# Mutational analysis of a minibinder against the thioesterase YigI

An arginine, set in a largely hydrophobic stretch of helix, marks the binding site on the medium/long-chain acyl-CoA thioesterase YigI from an Actinomycetota bacterium. The starting design is an 85-residue minibinder with three helices. All structures and changes in binding described here are computed, and none has been measured in the laboratory.

Target sequence: MVHQPGGGPDCVTNLCYIYLWHLTDRCRRIAMPLGCPMLDELPHRVRLDGDHVTLELDVTDEMRGPSGAVHGGLVASVIDCAGAYAVARASKRPVATANTSISYLAAGRVGPLMARASAIRIGSHHGVADVRVCDSGKGDRLVASALVTLSFLSGEAFTARAS

Starting design: DLLELLLIIAFLTGDPDLAPFYRFFKRFKRDFEELKREAEELERRGASREEKRRFARRAKRKFDEAGDEYERLVREYYERRRRRR

The predicted pose of the binder on its target:
């Protein structure tokens, strides 16, 4: 169902935006490569919310440890990716993680896990992201709070390999 | 917003396997801006319904082709990753 106004093709400029919306939706439904191998084949979504990047991860039984909680390593991977996206978005520069400091505050159990990330500092050589992970299935319980420091990569190296 | 996020992700990792996605989105952004300019001119000069319908069909083809290309790039990306593991 098209949720855009039903005025039809009389406004061809509006039609271009309708087609863009459909393409965007189509791309979103296809598994999106995130450049994070741990997450690429897991049930996740990424969206932009103002100054934040939100990474949502559906929880499956395979993600759980003996306690029934989502494994801390997976939570760390979600944090790393969300933080990297936030800094890369804010800086328009490629990044690699230099440091991650995580406080695990509660178990993630129900999901989706919602990692909200924002860039809090963009320096000359590093950026820092603040990341909060919540369990939306448990009243948005705060699962983890983290700071991610990312180093900026050389744009020349990336461009040379892309040619 | 989604297309810009995907473009940034292609820059994010320096991963050569993501470079085709960067080139695809850069090319498509350019194509979309051209289509938008054409649509605005058709409306400004009061183009006929037939001209508008021809434009709409051409624009739809470009968007459909872009979706097909994206799907191909995704398939090729995961094929390369599977072989490296």
């Amino acid at each position: 169902m098209v949720h855009q106004p039903g005025g039809g093709p009389d406004c061809v400029t509006n039609l271009c935006y309708i087609y863009l919306w459909h393409l965007t939706d189509r791309c979103r439904r296809i598994a999106m490569p995130l450049g994070c191998p741990m997450l690429d084949e897991l049930p996740h979504r990424v969206r932009l919310d103002g100054d934040h990047v939100t990474l949502e991860l559906d929880v499956t039984d395979e993600m759980r440890g003996p306690s029934g909680a989502v494994h801390g390593g997976l939570v760390a991977s979600v944090i790393d990716c969300a933080g990297a996206y936030a800094v890369a978005r804010a800086s328009k520069r490629p990044v690699a993680t230099a440091n991650t400091s995580i406080s695990y505050l509660a178990a993630g159990r129900v999901g989706p896990l919602m990692a909200r990330a924002s860039a809090i500092r963009i320096g000359s050589h590093h950026g820092v992201a603040d990341v909060r992970v919540c369990d939306s299935g448990k009243g948005d319980r705060l699962v983890a709070s983290a700071l991610v420091t990312l180093s900026f990569l050389s744009g020349e190296a990336f461009t040379a390999r892309a040619s | 917003d989604l297309l810009e996020l995907l473009l940034i992700i292609a820059f994010l990792t320096g991963d050569p396997d993501l470079a085709p996605f960067y080139r695809f989105f850069k090319r498509f952004k350019r194509d979309f801006e051209e289509l938008k300019r054409e649509a605005e001119e058709l409306e400004r000069r009061g183009a006929s319904r037939e001209e508008k319908r021809r434009f709409a069909r051409r624009a739809k083809r470009k968007f459909d082709e872009a979706g097909d290309e994206y799907e191909r790039l995704v398939r090729e990306y995961y094929e390369r990753r599977r072989r490296r593991r």

The arginine is target R26, and it forms salt bridges with binder D68 and E71. The binder's second and third helices cover the surrounding target surface from V12 to P33, while its first helix reaches target L48, Y85 and F158. Mutations always refer to the binder, and each variant is compared with the parent sequence, the best design up to that point.

## 1. F32M/Y78R

In the parent sequence, F32 lies against target C16, Y17 and L20, and Y78 touches target D40 and hydrogen-bonds to its backbone. The variant is predicted to bind more weakly. No reliable pose emerges, so its contacts cannot be read. Both mutations replace an aromatic ring with a flexible chain, which may cost packing, but their effects cannot be separated.

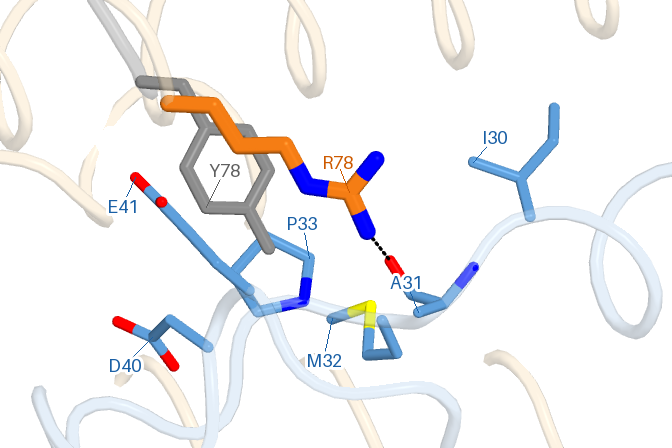
Y78R near target I30 to P33, D40 and E41, with the old side chain in gray, the new one in orange and target residues in blue. The close-ups each come from a single predicted structure, whose polar contacts are dashed; the text counts only contacts that most of the models share.

## 2. A39I/Y77N

Binder A39 sits against target V12 and T13, while Y77 contacts target P33 and hydrogen-bonds to D40. Predicted binding is reduced, and the binder cannot be placed with confidence. A branched isoleucine may crowd the space that alanine fills, or the polar asparagine may be a poor partner for the proline.

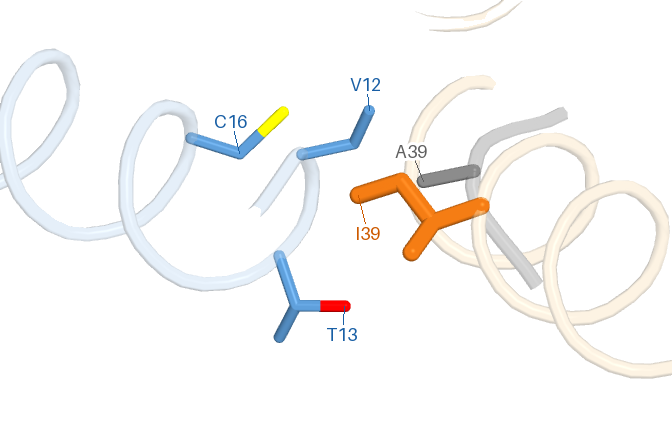
A39I beside target V12, T13 and C16.

## 3. L5I/F32M/E43V

Binder L5 rests on target V46 and L48, and F32 on C16, Y17 and L20. E43 touches target C11 and V12 and hydrogen-bonds to the backbone of V12 and T13. The combination is computed to be unfavorable, with no dependable pose. Valine cannot accept those hydrogen bonds, which is one plausible cause, although F32M also recurs from variant 1.

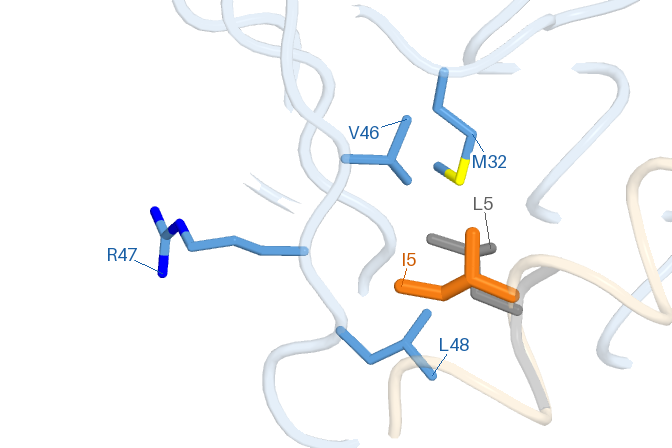
L5I with target M32, V46, R47 and L48.

## 4. F11A/F63W

Binder F11 contacts target F158, and F63 lies across Y19, L20 and L23 of the target helix. This variant is a poorer predicted binder, and its placement is uncertain. Alanine gives up most of a hydrophobic side chain, while tryptophan adds bulk at an already occupied spot. Either could be responsible.

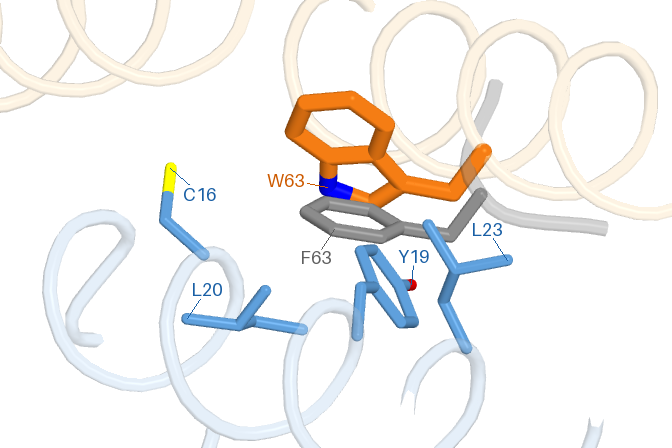
F63W against target C16, Y19, L20 and L23.

## 5. R85I

Binder R85, the last residue of the chain, only grazes target E41. Predicted binding is essentially unchanged. The isoleucine makes no persistent target contact; elsewhere, binder L5 gains target R47 and I8 loses A88. The terminal charge appears to contribute little.

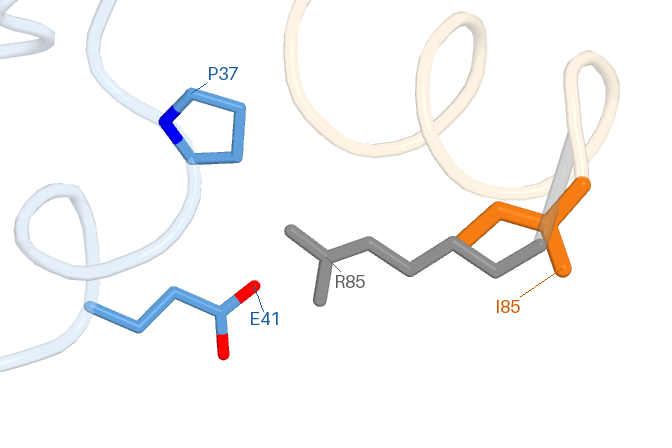
R85I near target P37 and E41.

## 6. E43A/K60V

Binder E43 hydrogen-bonds to the backbone of target V12 and T13, and K60 lies along target Y19. Predicted binding is weaker, and no well-defined complex forms. As in variant 3, position 43 loses a carboxylate suited to the exposed backbone amides at the start of a helix. That shared loss is suggestive, but the shorter side chain at position 60 may also matter.

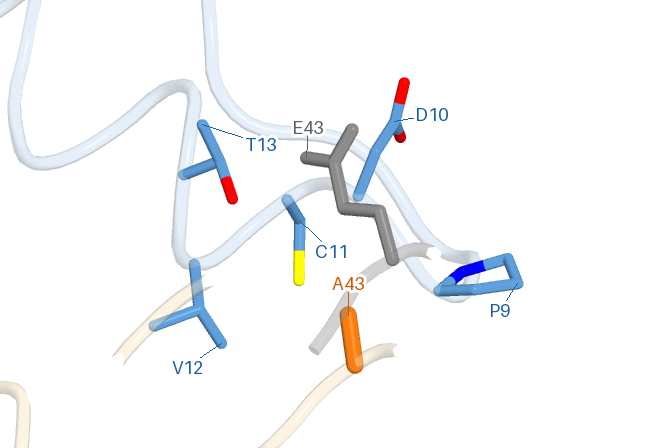
E43A beside target P9 to T13.

## 7. I8S

Binder I8 contacts target A88 and R89. The mutation is computed to be about neutral. Serine makes only marginal contact with R89. Binder L5 gains target V53, while I9 loses L34 and T13 loses G35. A large hydrophobic side chain therefore seems unnecessary at position 8.

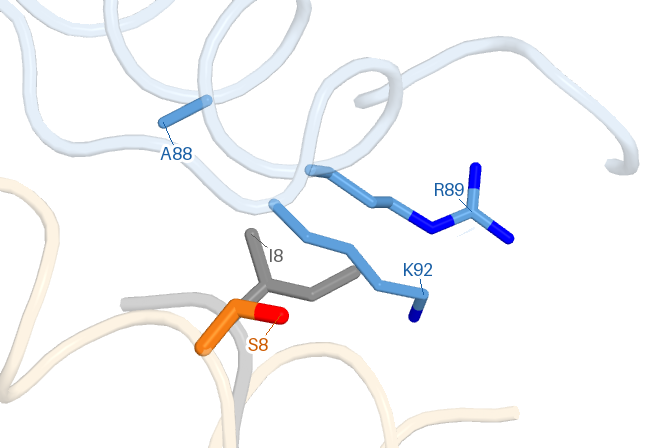
I8S with target A88, R89 and K92.

## 8. A59D/D68T/Y70W

Binder A59 faces target Y19, D68 pairs with R26, and Y70 covers C27 and I30. Together these mutations reduce predicted binding and leave the pose unresolved. The variant puts a charge against an aromatic ring, removes an acidic partner of R26 and enlarges a packed side chain, so no single cause can be assigned.

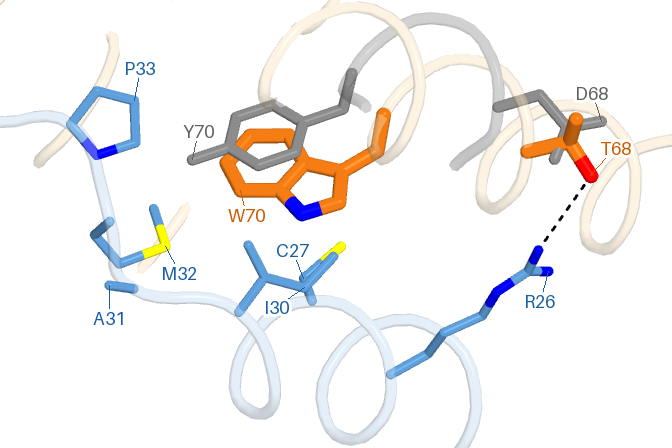
Y70W and D68T near target R26, C27 and I30 to P33.

## 9. K52L/A59M

Binder K52 touches target V12 and hydrogen-bonds to the backbone of D10, while A59 touches Y19. The variant is predicted to bind about as tightly as the parent sequence. L52 keeps the V12 contact without the hydrogen bond, and M59 extends across target L15, C16 and Y19. Binder F55 loses target C16, and D64 loses its backbone hydrogen bond to R26. Position 59 evidently has room for a longer nonpolar chain, whose added packing may offset these losses.

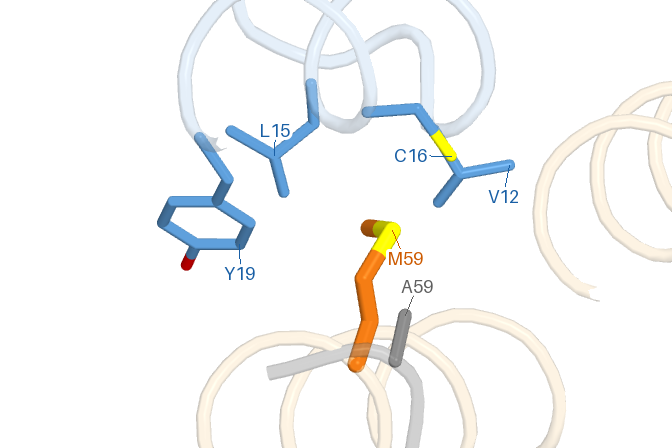
A59M against target V12, L15, C16 and Y19.

## 10. G14L/A56K/E71T

Binder G14 lies at the fringe of target F158 and R161, and A56 at the fringe of L15 and Y19. E71 forms a salt bridge with target R26 and touches I30. The result is a poorer predicted binder with no trustworthy pose. Losing the salt bridge is a plausible explanation, since E71 has the most substantial contacts of the three, but that mutation is not isolated.

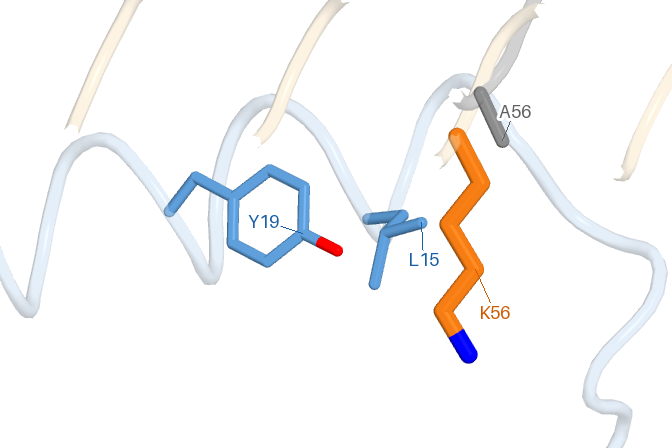
A56K near target L15 and Y19.

## 11. L12F/F28E

Binder L12 nestles among target A84, Y85, A88 and V95, and F28 lies on L20 and L23. Predicted binding shows little change. F12 contacts target A88, K92 and R93, whereas E28 only skims L23. Binder L5 gains target R47, I9 gains V46 and F21 gains M32, while T13 loses G35. The ring at position 28 appears dispensable in this setting, perhaps because other packing compensates.

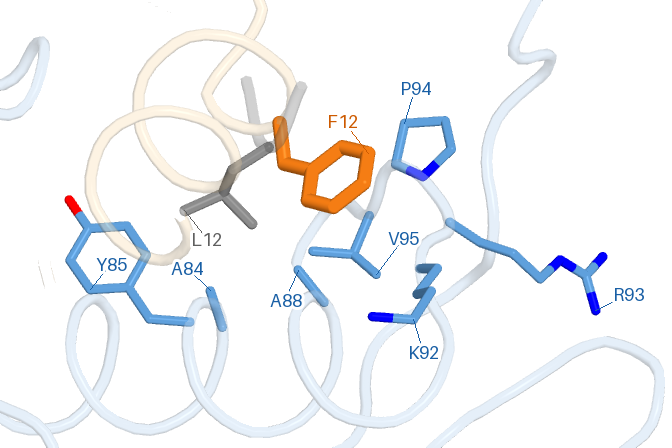
L12F among target A84, Y85, A88 and K92 to V95.

## 12. R49Q/F55I/Y70F

Binder R49 makes slight contact with target D10, F55 covers V12 and C16, and Y70 covers C27 and I30. The set is computed to be unfavorable, and the binder finds no reliable position. These are fairly conservative mutations, and the contacts do not explain the result. Position 70 also changes in variant 8, but never alone.

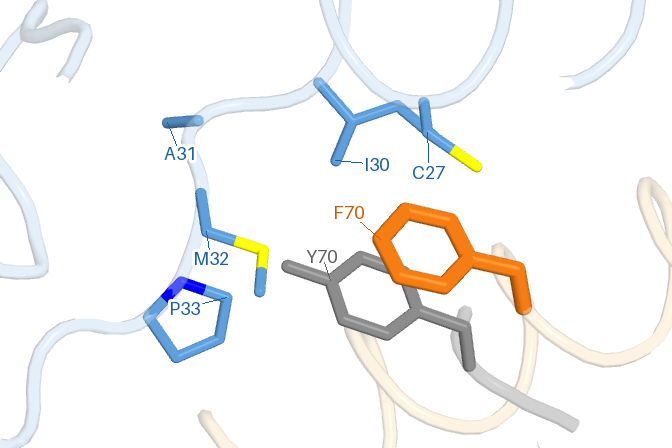
Y70F beside target C27 and I30 to P33.

## 13. E40R/D68V/E71N

Binder E40 sits at the edge of target T13, while D68 and E71 both pair with target R26. Predicted binding is weaker, and the pose is again uncertain. R26 is left without either acidic partner. Together with variants 8 and 10, this suggests that the arginine needs nearby negative charge, although all three variants carry other mutations.

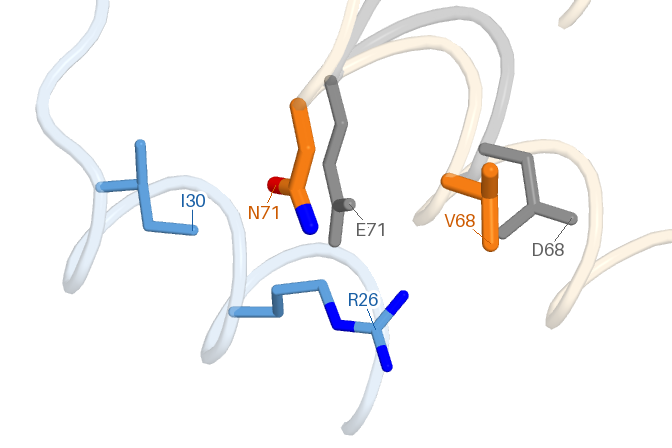
E71N and D68V with target R26 and I30.

## 14. A10M/G14Y/Y77V

Binder A10 and G14 lightly brush target F158, with G14 also near R161. Y77 contacts target P33 and hydrogen-bonds to D40. Predicted binding stays about level. M10 remains peripheral, Y14 reaches target L153, and V77 keeps P33 without the hydrogen bond. Binder V74 and Y78 also gain P33, while I8 loses A88. Nonpolar contact with the proline may matter more than the bond to D40, which would also fit the asparagine in variant 2.

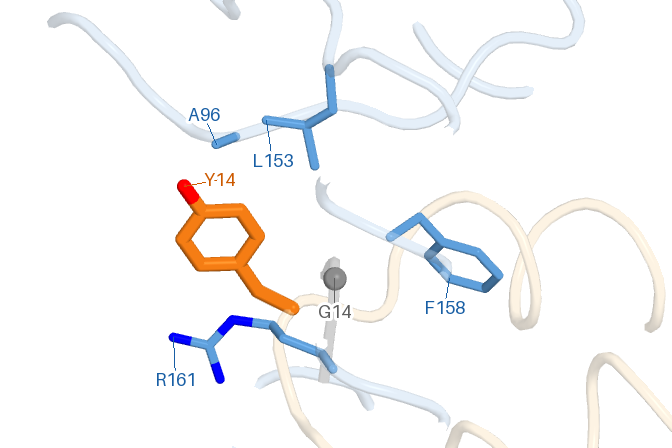
G14Y near target A96, L153, F158 and R161.

## 15. L12F

Binder L12, which contacts target A84, Y85, A88 and V95, is here mutated alone. Predicted binding is effectively unchanged. Phenylalanine touches the same residues; elsewhere, binder L5 gains target R47 and F28 loses L20. This hydrophobic patch seems to accept either side chain without rewarding the extra bulk.

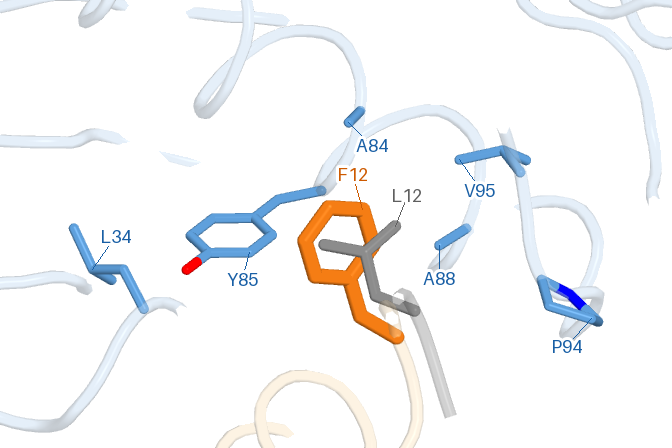
L12F with target L34, A84, Y85, A88, P94 and V95.

## 16. L6M/E43D

Binder L6 rests on target M32, and E43 touches C11 and V12 while hydrogen-bonding to the backbone of V12 and T13. The variant is predicted to bind more tightly and becomes the parent sequence.

M6 keeps the M32 contact. D43 preserves the glutamate's interactions and adds a further hydrogen bond to target T13. Nearby, binder E40 now touches T13 and forms a backbone hydrogen bond with it, and L42 meets target V12. The shorter acid may draw the second helix closer while still capping the target helix, which valine and alanine cannot do. The new contacts cluster around position 43, but a contribution from L6M cannot be excluded.

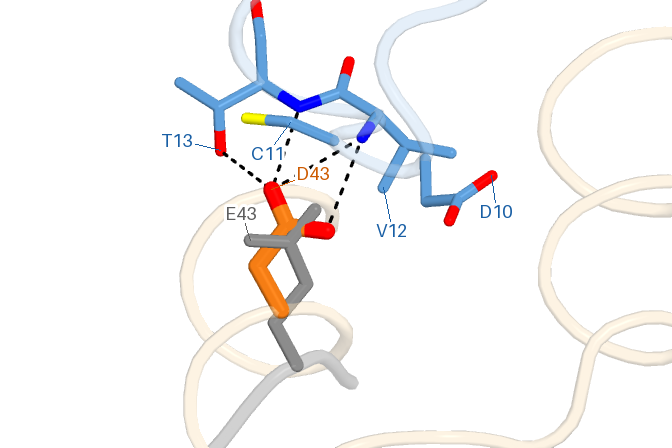
E43D beside target D10, C11, V12 and T13.

## 17. I8T/I9K/F11L

In the new parent sequence, I8 contacts target R89, I9 contacts M32, L34 and Y85, and F11 contacts F158. Predicted binding is greatly improved, and all three mutations are carried forward.

The pose shifts. T8 lies against target Y85, A88 and R89. K9 runs along target L34, G35 and Y85, and its backbone hydrogen-bonds to that of G35. L11 settles among target A88, K92, R93, P94 and F158 and forms a main-chain hydrogen bond with V95. Binder L3 gains target L20, E4 gains L48 and L5 gains Y85, while L2 loses R28, M6 loses M32 and L12 loses A88.

Slimmer side chains at positions 8 and 11 may let the first helix seat closely enough for the backbones to meet, with leucine retaining packing that alanine would lack. The gain belongs to the set as a whole.

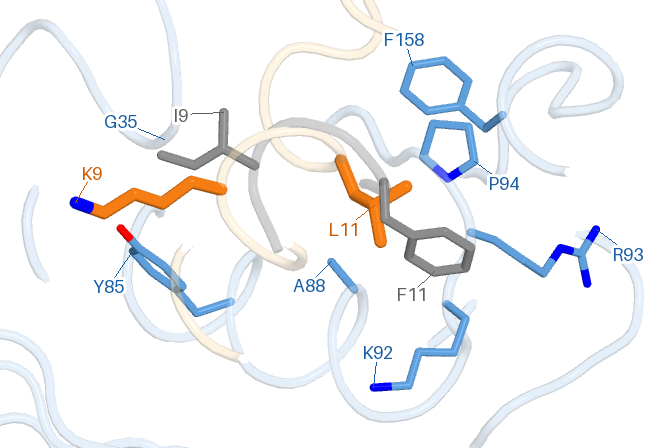
F11L and I9K with target G35, Y85, A88, K92 to P94 and F158, with the old binder superimposed on the new pose.

## 18. L2E

Binder L2 now contacts only target T24. The mutation is computed to be favorable and is retained. Glutamate keeps the T24 contact and adds a salt bridge with target R28. Because this is the only mutation, the gain can be assigned to it, and the new charge pair is the likely reason.

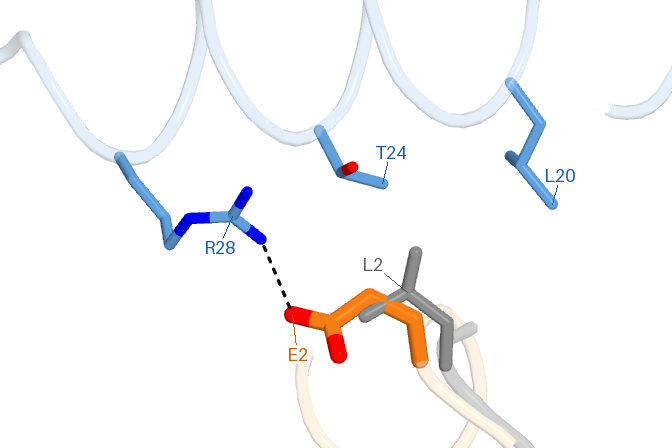
L2E with target L20, T24 and R28.

## Final design

The best design is variant 18, which carries L2E/L6M/I8T/I9K/F11L/E43D. Its interface is modelled with confidence, and its predicted binding is far stronger than that of the starting design.

Final sequence: DELELMLTKALLTGDPDLAPFYRFFKRFKRDFEELKREAEELDRRGASREEKRRFARRAKRKFDEAGDEYERLVREYYERRRRRR

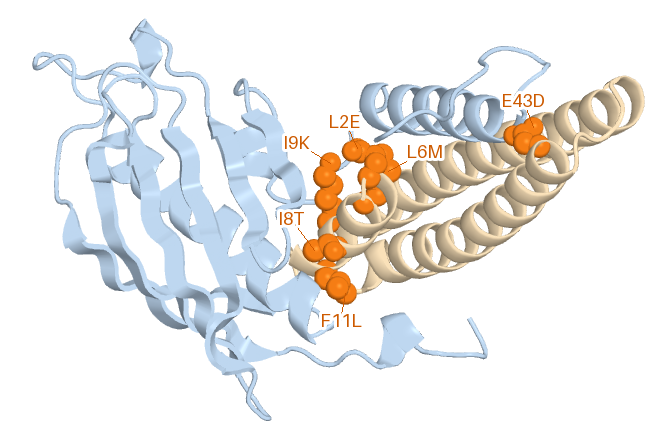
The whole final complex, with the target in pale blue, the binder in pale orange and side chains that differ from the start as orange spheres.

## What the predictions favor

The predictions favor acidic side chains at three target features. Binder E2 pairs with target R28, D68 and E71 pair with R26, and D43 caps the helix at V12 and T13. Only E2 is supported by a single mutation, but every variant that removes an acid at position 43, 68 or 71 is predicted to bind more weakly.

Between these polar anchors, the target surface from V12 to I30 takes hydrophobic cover from binder F32, A39, F55, F63 and Y70. Variants that alter these residues are all poorer predicted binders, though each includes other mutations, so even conservative replacements call for caution.

Around target Y85, A88 and V95, the largest predicted gain comes with a compact T8, a long K9 and a medium-sized aliphatic L11, a combination that brings the binder backbone to target G35 and V95. Extra bulk at binder position 12 and a hydrophobic chain end bring no predicted benefit, and positions 28, 52, 59 and 77 tolerate some change. The main things to avoid are stripping the acids from around target R26, placing a nonpolar residue at the V12 and T13 helix cap, and reshaping the hydrophobic side chains that lie along that helix.